This antibody starts out lying across several helices and their connecting loops on a PIN domain nuclease from *Paenibacillus agaridevorans*; the sequence shown may be only one domain of the protein.

Target sequence: MANRYYADTNVILRILTGDDEAQIQTLVTLFEREAIRLVVTSTVVTELCWILTKYYKFKQEDAGNALLALMEYSDVEFEEEGIIQKSLQEFKRSSLDFVDCYLSAKAIYSRLPVLTWDNDFRKLEAEFYKPEELL

Starting design: VH: DVKLQESGGGSVKLGGSLKLSCVVSGFDIYAYYMSWVRQTPEKRLELVAVIFNLINFTYYPDNVKGRFTISRDNAENTLYLQMSSLKSEDTALYYCARTESIGSGLEYWGQGTSVTVSS VL: DIQLTQSPASLAVSLGQRATISCRASQSLRGFDNYLLHWYQHKPGQPPKLLIKYESYLESGVPARFSGSGSGTDFTLNIHPVEEEDTATYYCQHTLDLPPTFGGGTKLEIK

In silico complex, binder last:
């Protein structure tokens, strides 16, 4: 039975980018032994999207696809799995910030509209209003 | 003893298909990242596919995306490259290679299998 | 895509002297902790051989006469002293993002 740990952003980055061979080999060994199960929070996903696209220069499509593939791995689980999956699907297909994709997905899941002045929400699925429209 | 052995190369007409195999020994392909890299007649090296076996993620550069498919058979310890809609620029020596992750160097290579695409 | 430009395209070096091969990237190759640039030696009839990983770390079994240096966008492979068996084409490769790409290669000949 694997012990569960929250994954620090750097742990996930080693899996995805591999810029420390000894560290990735350690993680692979632990997964093979069924010693660990990783839990990834929504804030870590947000940070990963930024690091992969702005620091490492991955295209949004590639960053999104890598994180979606990680979600399918049985020894890694995500908080808000359905919301994160929908958010990453929108993120990879667009030039929109992950935070906006996440907010739209969360609004859909929760059946709440988004209140925003950001015109980018015209490109997203959630119902939204500008505050002036509610007067 | 890590060994990689490619096979399945040959001559094929434009627009044709070919499936390459890479049988490995000395390690379990499930536990490693695997790649196909080709050397063109101009001596350029180009990655054409990578699979992140642990998470089963695949990647293809734009010039082969939609035409090439990397896959594996863990029971046979074999990596595959299915090539379709072949073009003259796909003529090359095809290597399979192993690395720890996409960010690492390619530590082990096979001997290569030759693909010639002719009109 | 990140482009890697190697120079020179070819060079001839006397036995025992120094060979210097340059690789320039279109953007910084700084990863999280390391520069994600690697060097390969490719002799005809053999697969490429990884020499140096992460800019300066020698792969196991590689002679100490090979060394790597550089930072940011500018990287160098040095071979000193050059020996007969060093006749090969040398490639740099980055792995910072997808796709990982190779330089065009530098052919080294012993004169």
């Amino acid at each position: 039975m694997a012990n569960r740990y929250y994954a620090d952003t750097n742990v996930i980055l080693r899996i995805l980018t591999g810029d420390d061979e000894a560290q990735i080999q350690t993680l692979v060994t632990l997964f093979e032994r069924e010693a660990i199960r990783l839990v990834v929070t929504s804030t870590v996903v947000t940070e990963l999207c930024w690091i992969l696209t702005k620091y490492y220069k991955f295209k949004q499509e590639d960053a999104g696809n890598a994180l979606l593939a990680l979600m399918e791995y049985s020894d890694v689980e995500f908080e808000e799995e359905g919301i994160i999956q929908k958010s990453l699907q929108e993120f990879k297909r667009s030039s929109l910030d992950f935070v906006d994709c996440y907010l739209s997905a969360k609004a859909i899941y929760s059946r709440l509209p988004v209140l925003t002045w950001d015109n980018d929400f015209r490109k997203l699925e959630a119902e939204f209003y500008k505050p002036e429209e509610l007067l | 003893d890590v060994k990689l052995q490619e096979s399945g190369g040959g001559s094929v007409k434009l627009g044709g298909s070919l499936k390459l195999s890479c049988v490995v020994s000395g390690f379990d392909i499930y536990a490693y990242y695997m790649s196909w890299v080709r050397q063109t007649p101009e001596k350029r090296l180009e990655l054409v596919a990578v699979i992140f076996n642990l998470i089963n993620f695949t990647y293809y550069p734009d010039n082969v995306k939609g035409r090439f498919t990397i896959s594996r058979d863990n029971a046979e310890n074999t990596l595959y490259l299915q090539m379709s809609s072949l073009k003259s620029e796909d003529t090359a020596l095809y290597y399979c290679a192993r690395t720890e992750s996409i960010g690492s160097g390619l530590e082990y290579w096979g001997q290569g299998t030759s693909v010639t695409v002719s009109s | 895509d990140i482009q890697l430009t190697q120079s020179p395209a070819s060079l001839a070096v006397s036995l025992g002297q120094r060979a210097t091969i340059s690789c320039r990237a279109s953007q910084s190759l700084r990863g999280f902790d390391n520069y994600l640039l690697h060097w390969y030696q490719h002799k005809p009839g053999q697969p490429p051989k990884l020499l140096i990983k992460y800019e300066s770390y020698l792969e196991s079994g590689v002679p100490a006469r090979f060394s790597g240096s550089g930072s940011g966008t500018d990287f160098t492979l040095n071979i000193h002293p050059v020996e007969e068996e060093d006749t090969a084409t040398y490639y740099c490769q980055h792995t910072l993002d997808l796709p990982p790409t190779f330089g065009g290669g530098t052919k080294l000949e012993i004169k």

Residues are numbered sequentially along each chain. VH covers one side of the site. In its second loop, Leu54, Ile55 and Phe57 rest against the target's Ala66, Ala69, Leu70 and Tyr73, while its third loop runs along Thr17, Gly18, Glu21 and Gln25. VL covers the other side, with Phe32 near the target's Asn10 and Leu13, and its third loop near Tyr56 and Phe58. Charged pairs sit around the edge: VL Asp1 with Lys59, VL Asp33 with Arg14, and VL Lys53 with Glu21.

The structures and the outcomes both come from a structure prediction model's view of the interface; nothing here was measured in the lab. Each step edits the best design so far, called the parent.

## Step 1: VH Glu107Asp

This edit shortens an acidic side chain in the third VH loop, and predicted affinity falls. In the parent, Glu107 sits near the target's Glu21, a helix residue of the same charge. Asp keeps that charge, and its own contacts are not predicted reliably. Since the only listed contact was an unfavorable one, the contacts do not explain the loss. The parent stays.

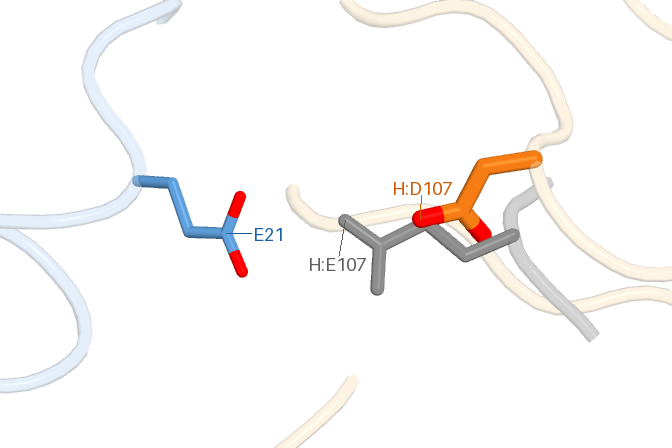
VH Glu107Asp, with the old side chain in gray, the new one in orange and the target's Glu21 in blue. Throughout, dashed lines are the polar contacts of just the one model drawn; the discussion ignores those that don't recur across predictions.

## Step 2: VL Leu98Ile

Here one nonpolar side chain replaces another of the same size in the third VL loop. The modelled interaction gets weaker. Leu98 lies against the target's Phe58, in a loop, and Asp62, on a helix. The model gives no dependable placement for Ile98, but its branch sits closer to the backbone, which may suit this surface less well. Leu98 is kept.

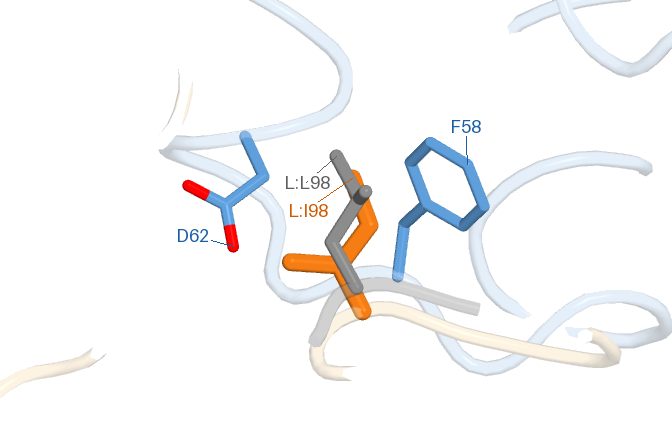
VL Leu98Ile beside the target's Phe58 and Asp62.

## Step 3: VL Asp97Glu

Next door, Asp97 becomes Glu, which has the same charge and a longer side chain. The change is predicted to be damaging. Asp97 touches the target's Phe58 in the parent, whereas the contacts of Glu97 cannot be read with confidence. With charge unchanged, the extra length is the likelier problem. The parent is unchanged.

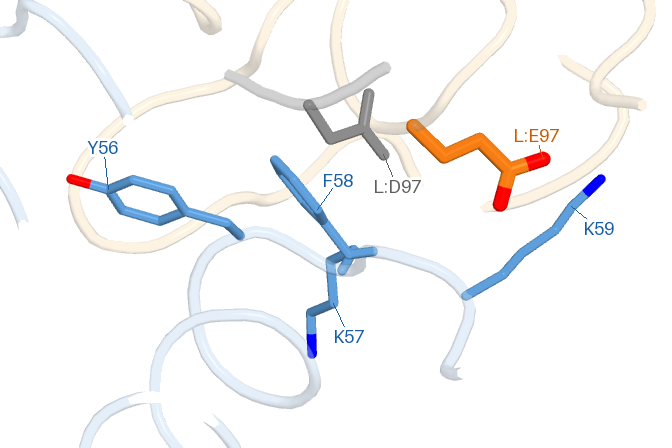
VL Asp97Glu, drawn with the target's Tyr56, Lys57, Phe58 and Lys59.

## Step 4: VL Leu36Ile

Leu36, in the first VL loop, becomes Ile, and predicted affinity drops. The parent's Leu36 rests against the target's Asp19, a loop residue. Ile is equally nonpolar, so the difference is probably one of shape, though the uncertain model of the variant cannot confirm it. Leu36 remains in the parent.

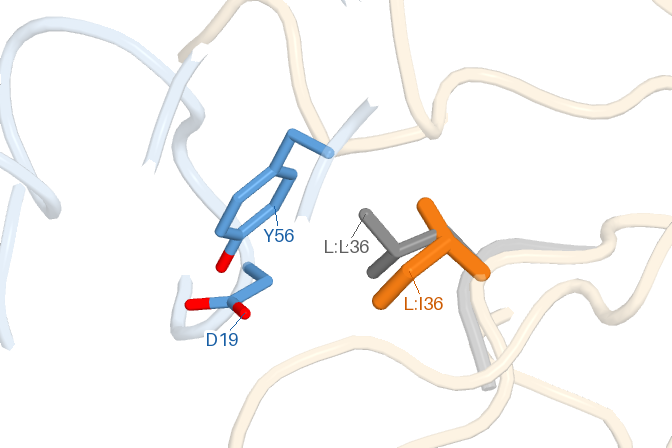
VL Leu36Ile, with the variant laid onto the earlier design's pose, near the target's Asp19 and Tyr56.

## Step 5: VH Glu100Arg

This edit reverses the charge at a position in the third VH loop. The modelled interaction weakens. Glu100 touches the target's Glu21 and Gln25, neighbors on one helix, and hydrogen-bonds to Gln25 despite the repulsion expected from Glu21. Arg might have been expected to attract Glu21, yet its placement is unreliable and the contacts offer no clear reason for the loss. The edit is dropped.

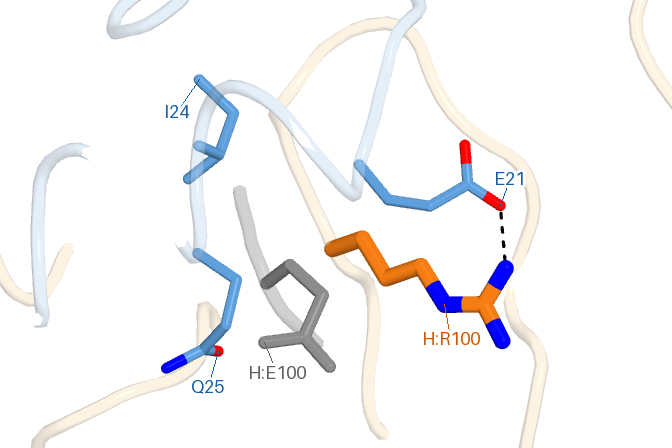
VH Glu100Arg, facing the target's Glu21, Ile24 and Gln25.

## Step 6: VL Asp33Glu

The acidic residue at position 33 of the first VL loop gets longer by one carbon, and the edit is predicted to be tolerated, with affinity about level with the parent's. Asp33 forms a salt bridge with the target's Arg14, on a helix. Glu33 makes no lasting contact with the target, but it keeps a negative charge in the region, which may be enough to hold the prediction level. With no gain, the parent keeps Asp33.

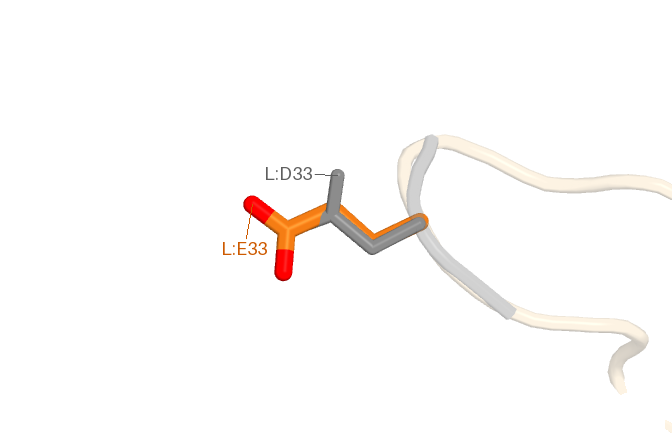
VL Asp33Glu, with the old binder laid onto the new pose and no target residue close enough to be drawn.

## Step 7: VH Leu54Ile

In the second VH loop, Leu54 becomes Ile. This too is predicted to be damaging. Leu54 lies against the target's Tyr73, an aromatic loop residue. The variant remains nonpolar, but its contacts are not modelled with confidence; branching close to the backbone may place its bulk less favorably. Leu54 stays.

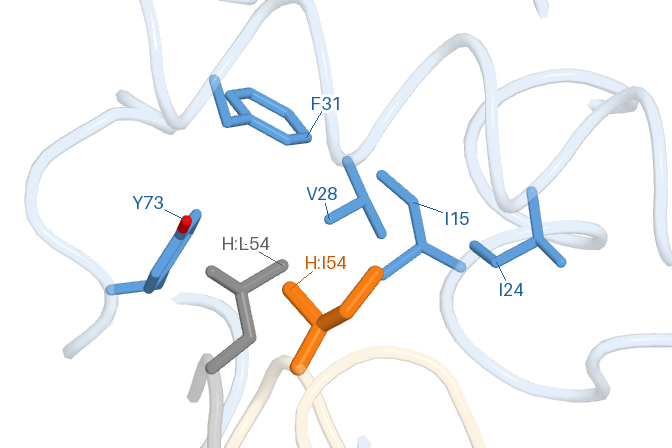
VH Leu54Ile, with the target's Ile15, Ile24, Val28, Phe31 and Tyr73.

## Step 8: VH Ile102Asp

Ile102, in the third VH loop, is swapped for a charged residue, and predicted affinity falls. In the parent its side chain sits against the target's Thr17, in a loop. Asp is smaller and carries a charge, so it probably gives up nonpolar contact without a clear partner to repay it. The variant's own contacts are uncertain, and Ile102 is retained.

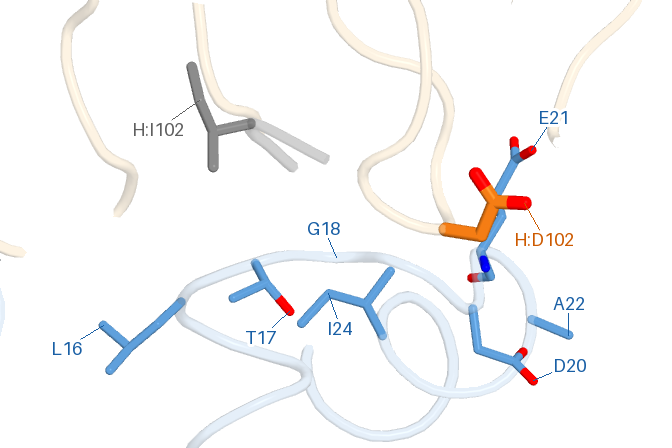
VH Ile102Asp, with the variant laid onto the earlier design's pose, near the target's Leu16, Thr17, Gly18, Asp20, Glu21, Ala22 and Ile24.

## Step 9: VH Ser101Ile

One position earlier, the small polar Ser101 becomes the bulkier, nonpolar Ile. The modelled interaction is weaker than the parent's. Ser101 nestles against the target's Gly18, and its side chain hydrogen-bonds to that residue's backbone. Ile cannot make such a bond through its side chain, which probably contributes to the loss, although the variant is not confidently placed. Ser101 stays.

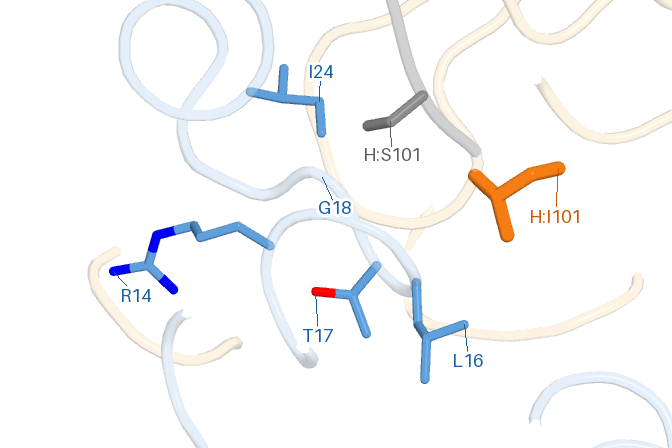
VH Ser101Ile, with the variant laid onto the earlier design's pose, near the target's Arg14, Leu16, Thr17, Gly18 and Ile24.

## Step 10: VL Asp33Gly

Position 33 of VL is edited again, this time removing the side chain altogether, and the result is predicted to be damaging. Gly cannot form the salt bridge that Asp33 makes with the target's Arg14. Glu at this position held level without a steady contact, so the negative charge itself may be what matters. The Gly variant's pose is unclear, and Asp33 is kept.

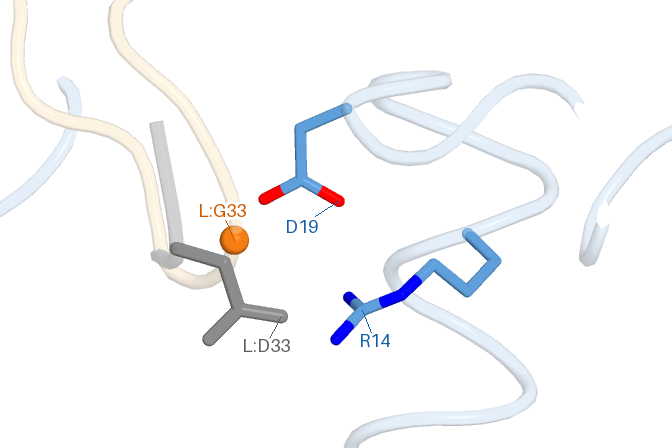
VL Asp33Gly, beside the target's Arg14 and Asp19.

## Step 11: VH Leu54Val

Leu54 of VH now becomes Val, which is smaller and branched near the backbone. Predicted affinity falls below the parent's, as it did with Ile. Again the contact at stake is with the target's Tyr73, and again the replacement has no trustworthy placement. Both variants are nonpolar, so greasiness alone seems insufficient; Leu's particular shape may matter. The parent is unchanged.

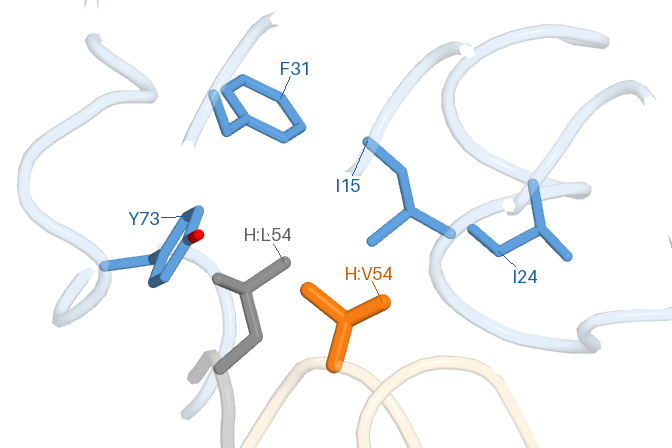
VH Leu54Val, with the target's Ile15, Ile24, Phe31 and Tyr73.

## Step 12: VL Leu96Arg

In the third VL loop, nonpolar Leu96 becomes long, positively charged Arg. The modelled interaction gets weaker. Leu96 sits against the target's Tyr56, an aromatic residue on a helix. Trading a compact nonpolar group for a charged one probably costs some of that contact, though the model does not settle where Arg96 goes. Leu96 remains.

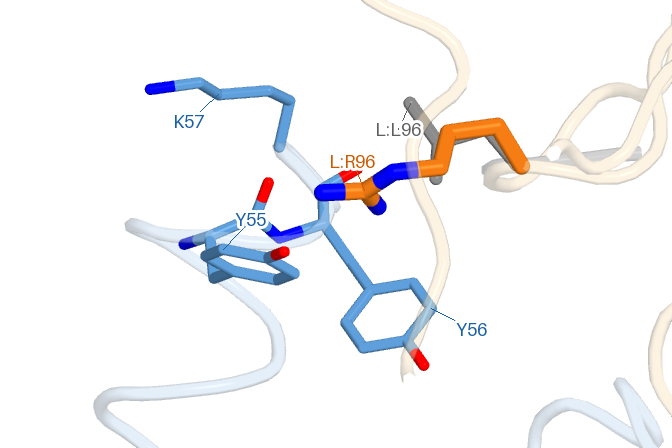
VL Leu96Arg, with the variant laid onto the earlier design's pose, near the target's Tyr55, Tyr56 and Lys57.

## Step 13: VH Glu100Val

Position 100 of VH returns, with Val replacing Glu, and this edit is predicted to be advantageous: predicted affinity rises. The hydrogen bond to the target's Gln25 disappears, as does VH Phe57's contact with Ala69. In exchange, Val100 touches Ile24 as well as Glu21. A small nonpolar side chain probably suits Ile24, while the charge repulsion with Glu21 is gone. Arg also removed that repulsion without benefit, so relief alone does not account for the gain. Val100 is carried forward in a new parent.

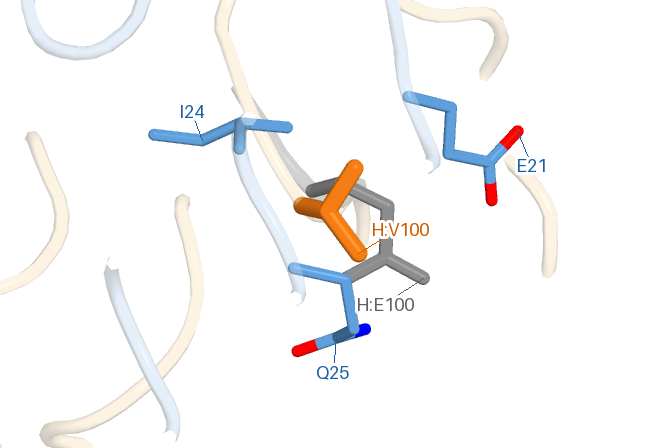
VH Glu100Val, facing the target's Glu21, Ile24 and Gln25.

## Step 14: VL Arg30Trp

With Val100 in place, Arg30 in the first VL loop becomes Trp, and predicted affinity hardly moves. Arg30's backbone hydrogen bond to the target's Tyr55 is lost, and Trp30 finds no stable contact. The whole pose shifts: VH Ile102 gains a backbone hydrogen bond with Thr17, while VH Val100 loses Ile24 and VL Tyr54 loses Asp19. These gains and losses may roughly cancel. The edit is not carried forward.

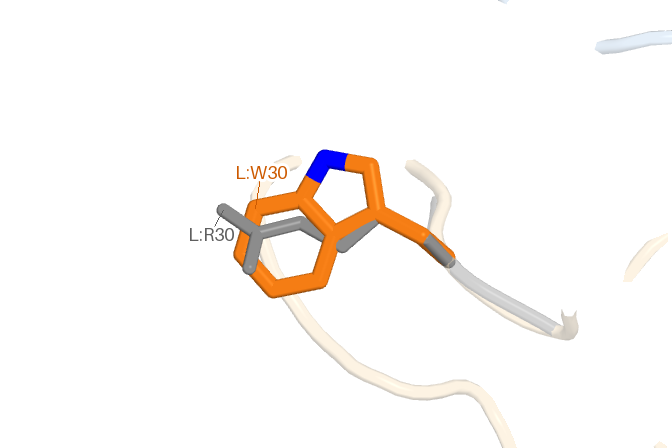
VL Arg30Trp, with the old binder laid onto the new pose and no target residue close enough to be drawn.

## Step 15: VL Phe32Met

Phe32, in the first VL loop, becomes Met, and predicted affinity rises by a large margin. In the parent, Phe32 touches the target's Asn10, and its backbone hydrogen-bonds to Asp19 and Tyr56. Met32 keeps only the Tyr56 backbone bond, but its side chain reaches Asn10, Leu13, Arg14 and Tyr56. A flexible, nonpolar chain probably adapts well to these mixed neighbors. Elsewhere, VH Tyr32 gains Gln25, VH Phe57 regains Ala69, and VH Ile102 gains a backbone hydrogen bond with Leu16. Met32 joins Val100 in the parent.

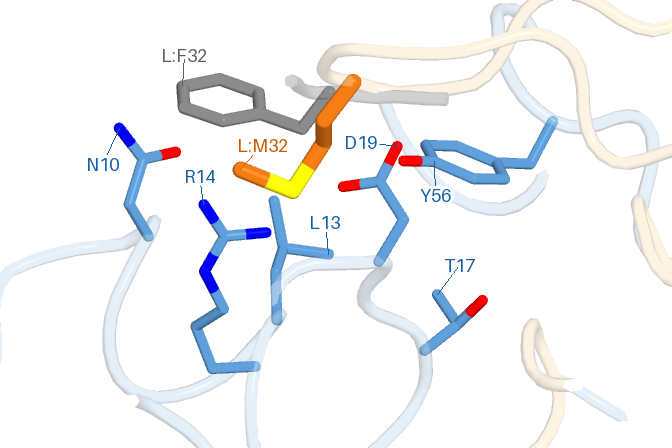
VL Phe32Met, surrounded by the target's Asn10, Leu13, Arg14, Thr17, Asp19 and Tyr56.

## The best design

The overall best carries two edits, VH Glu100Val and VL Phe32Met. Its predicted affinity is far above the starting design's, and its modelled interface is moderately confident.

Final design: VH: DVKLQESGGGSVKLGGSLKLSCVVSGFDIYAYYMSWVRQTPEKRLELVAVIFNLINFTYYPDNVKGRFTISRDNAENTLYLQMSSLKSEDTALYYCARTVSIGSGLEYWGQGTSVTVSS VL: DIQLTQSPASLAVSLGQRATISCRASQSLRGMDNYLLHWYQHKPGQPPKLLIKYESYLESGVPARFSGSGSGTDFTLNIHPVEEEDTATYYCQHTLDLPPTFGGGTKLEIK

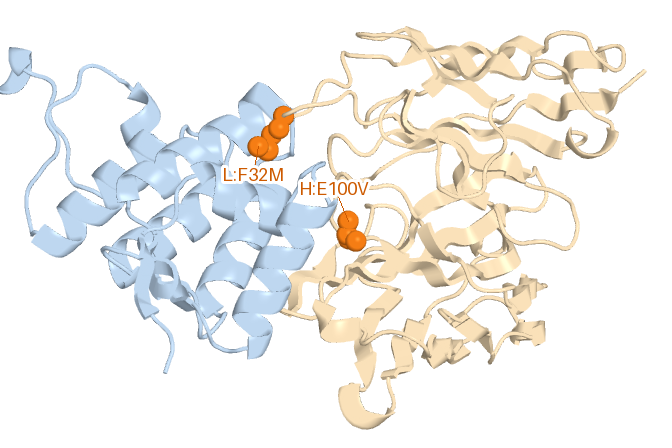
The whole final complex, with the target in pale blue, the binder in pale orange and the side chains that differ from the start as orange spheres.

## What this target wants from a binder

The predictions favor nonpolar side chains across the center of the site. At VL 32, flexible Met does far better than Phe beside Asn10, Leu13, Arg14 and Tyr56. At VH 100, small, nonpolar Val beats both Glu and Arg near Glu21 and Ile24, so a charge of either sign is best avoided there.

Shape seems to matter as well. Leu is favored over Ile at VH 54 and at VL 36 and 98, and over Val at VH 54. VL Leu96 should stay nonpolar beside Tyr56, and VH Ile102 beside Thr17; the charged replacements tried at both were predicted to weaken the interaction.

Polar positions have narrower demands. VH Ser101 suits the Gly18 backbone better than bulky Ile does. VL 33 favors an acidic residue near Arg14, with Asp and Glu about equal and Gly worse. VL Asp97 and VH Glu107 are best left alone, since changing their length alone lowered predicted affinity, for reasons the contacts leave open.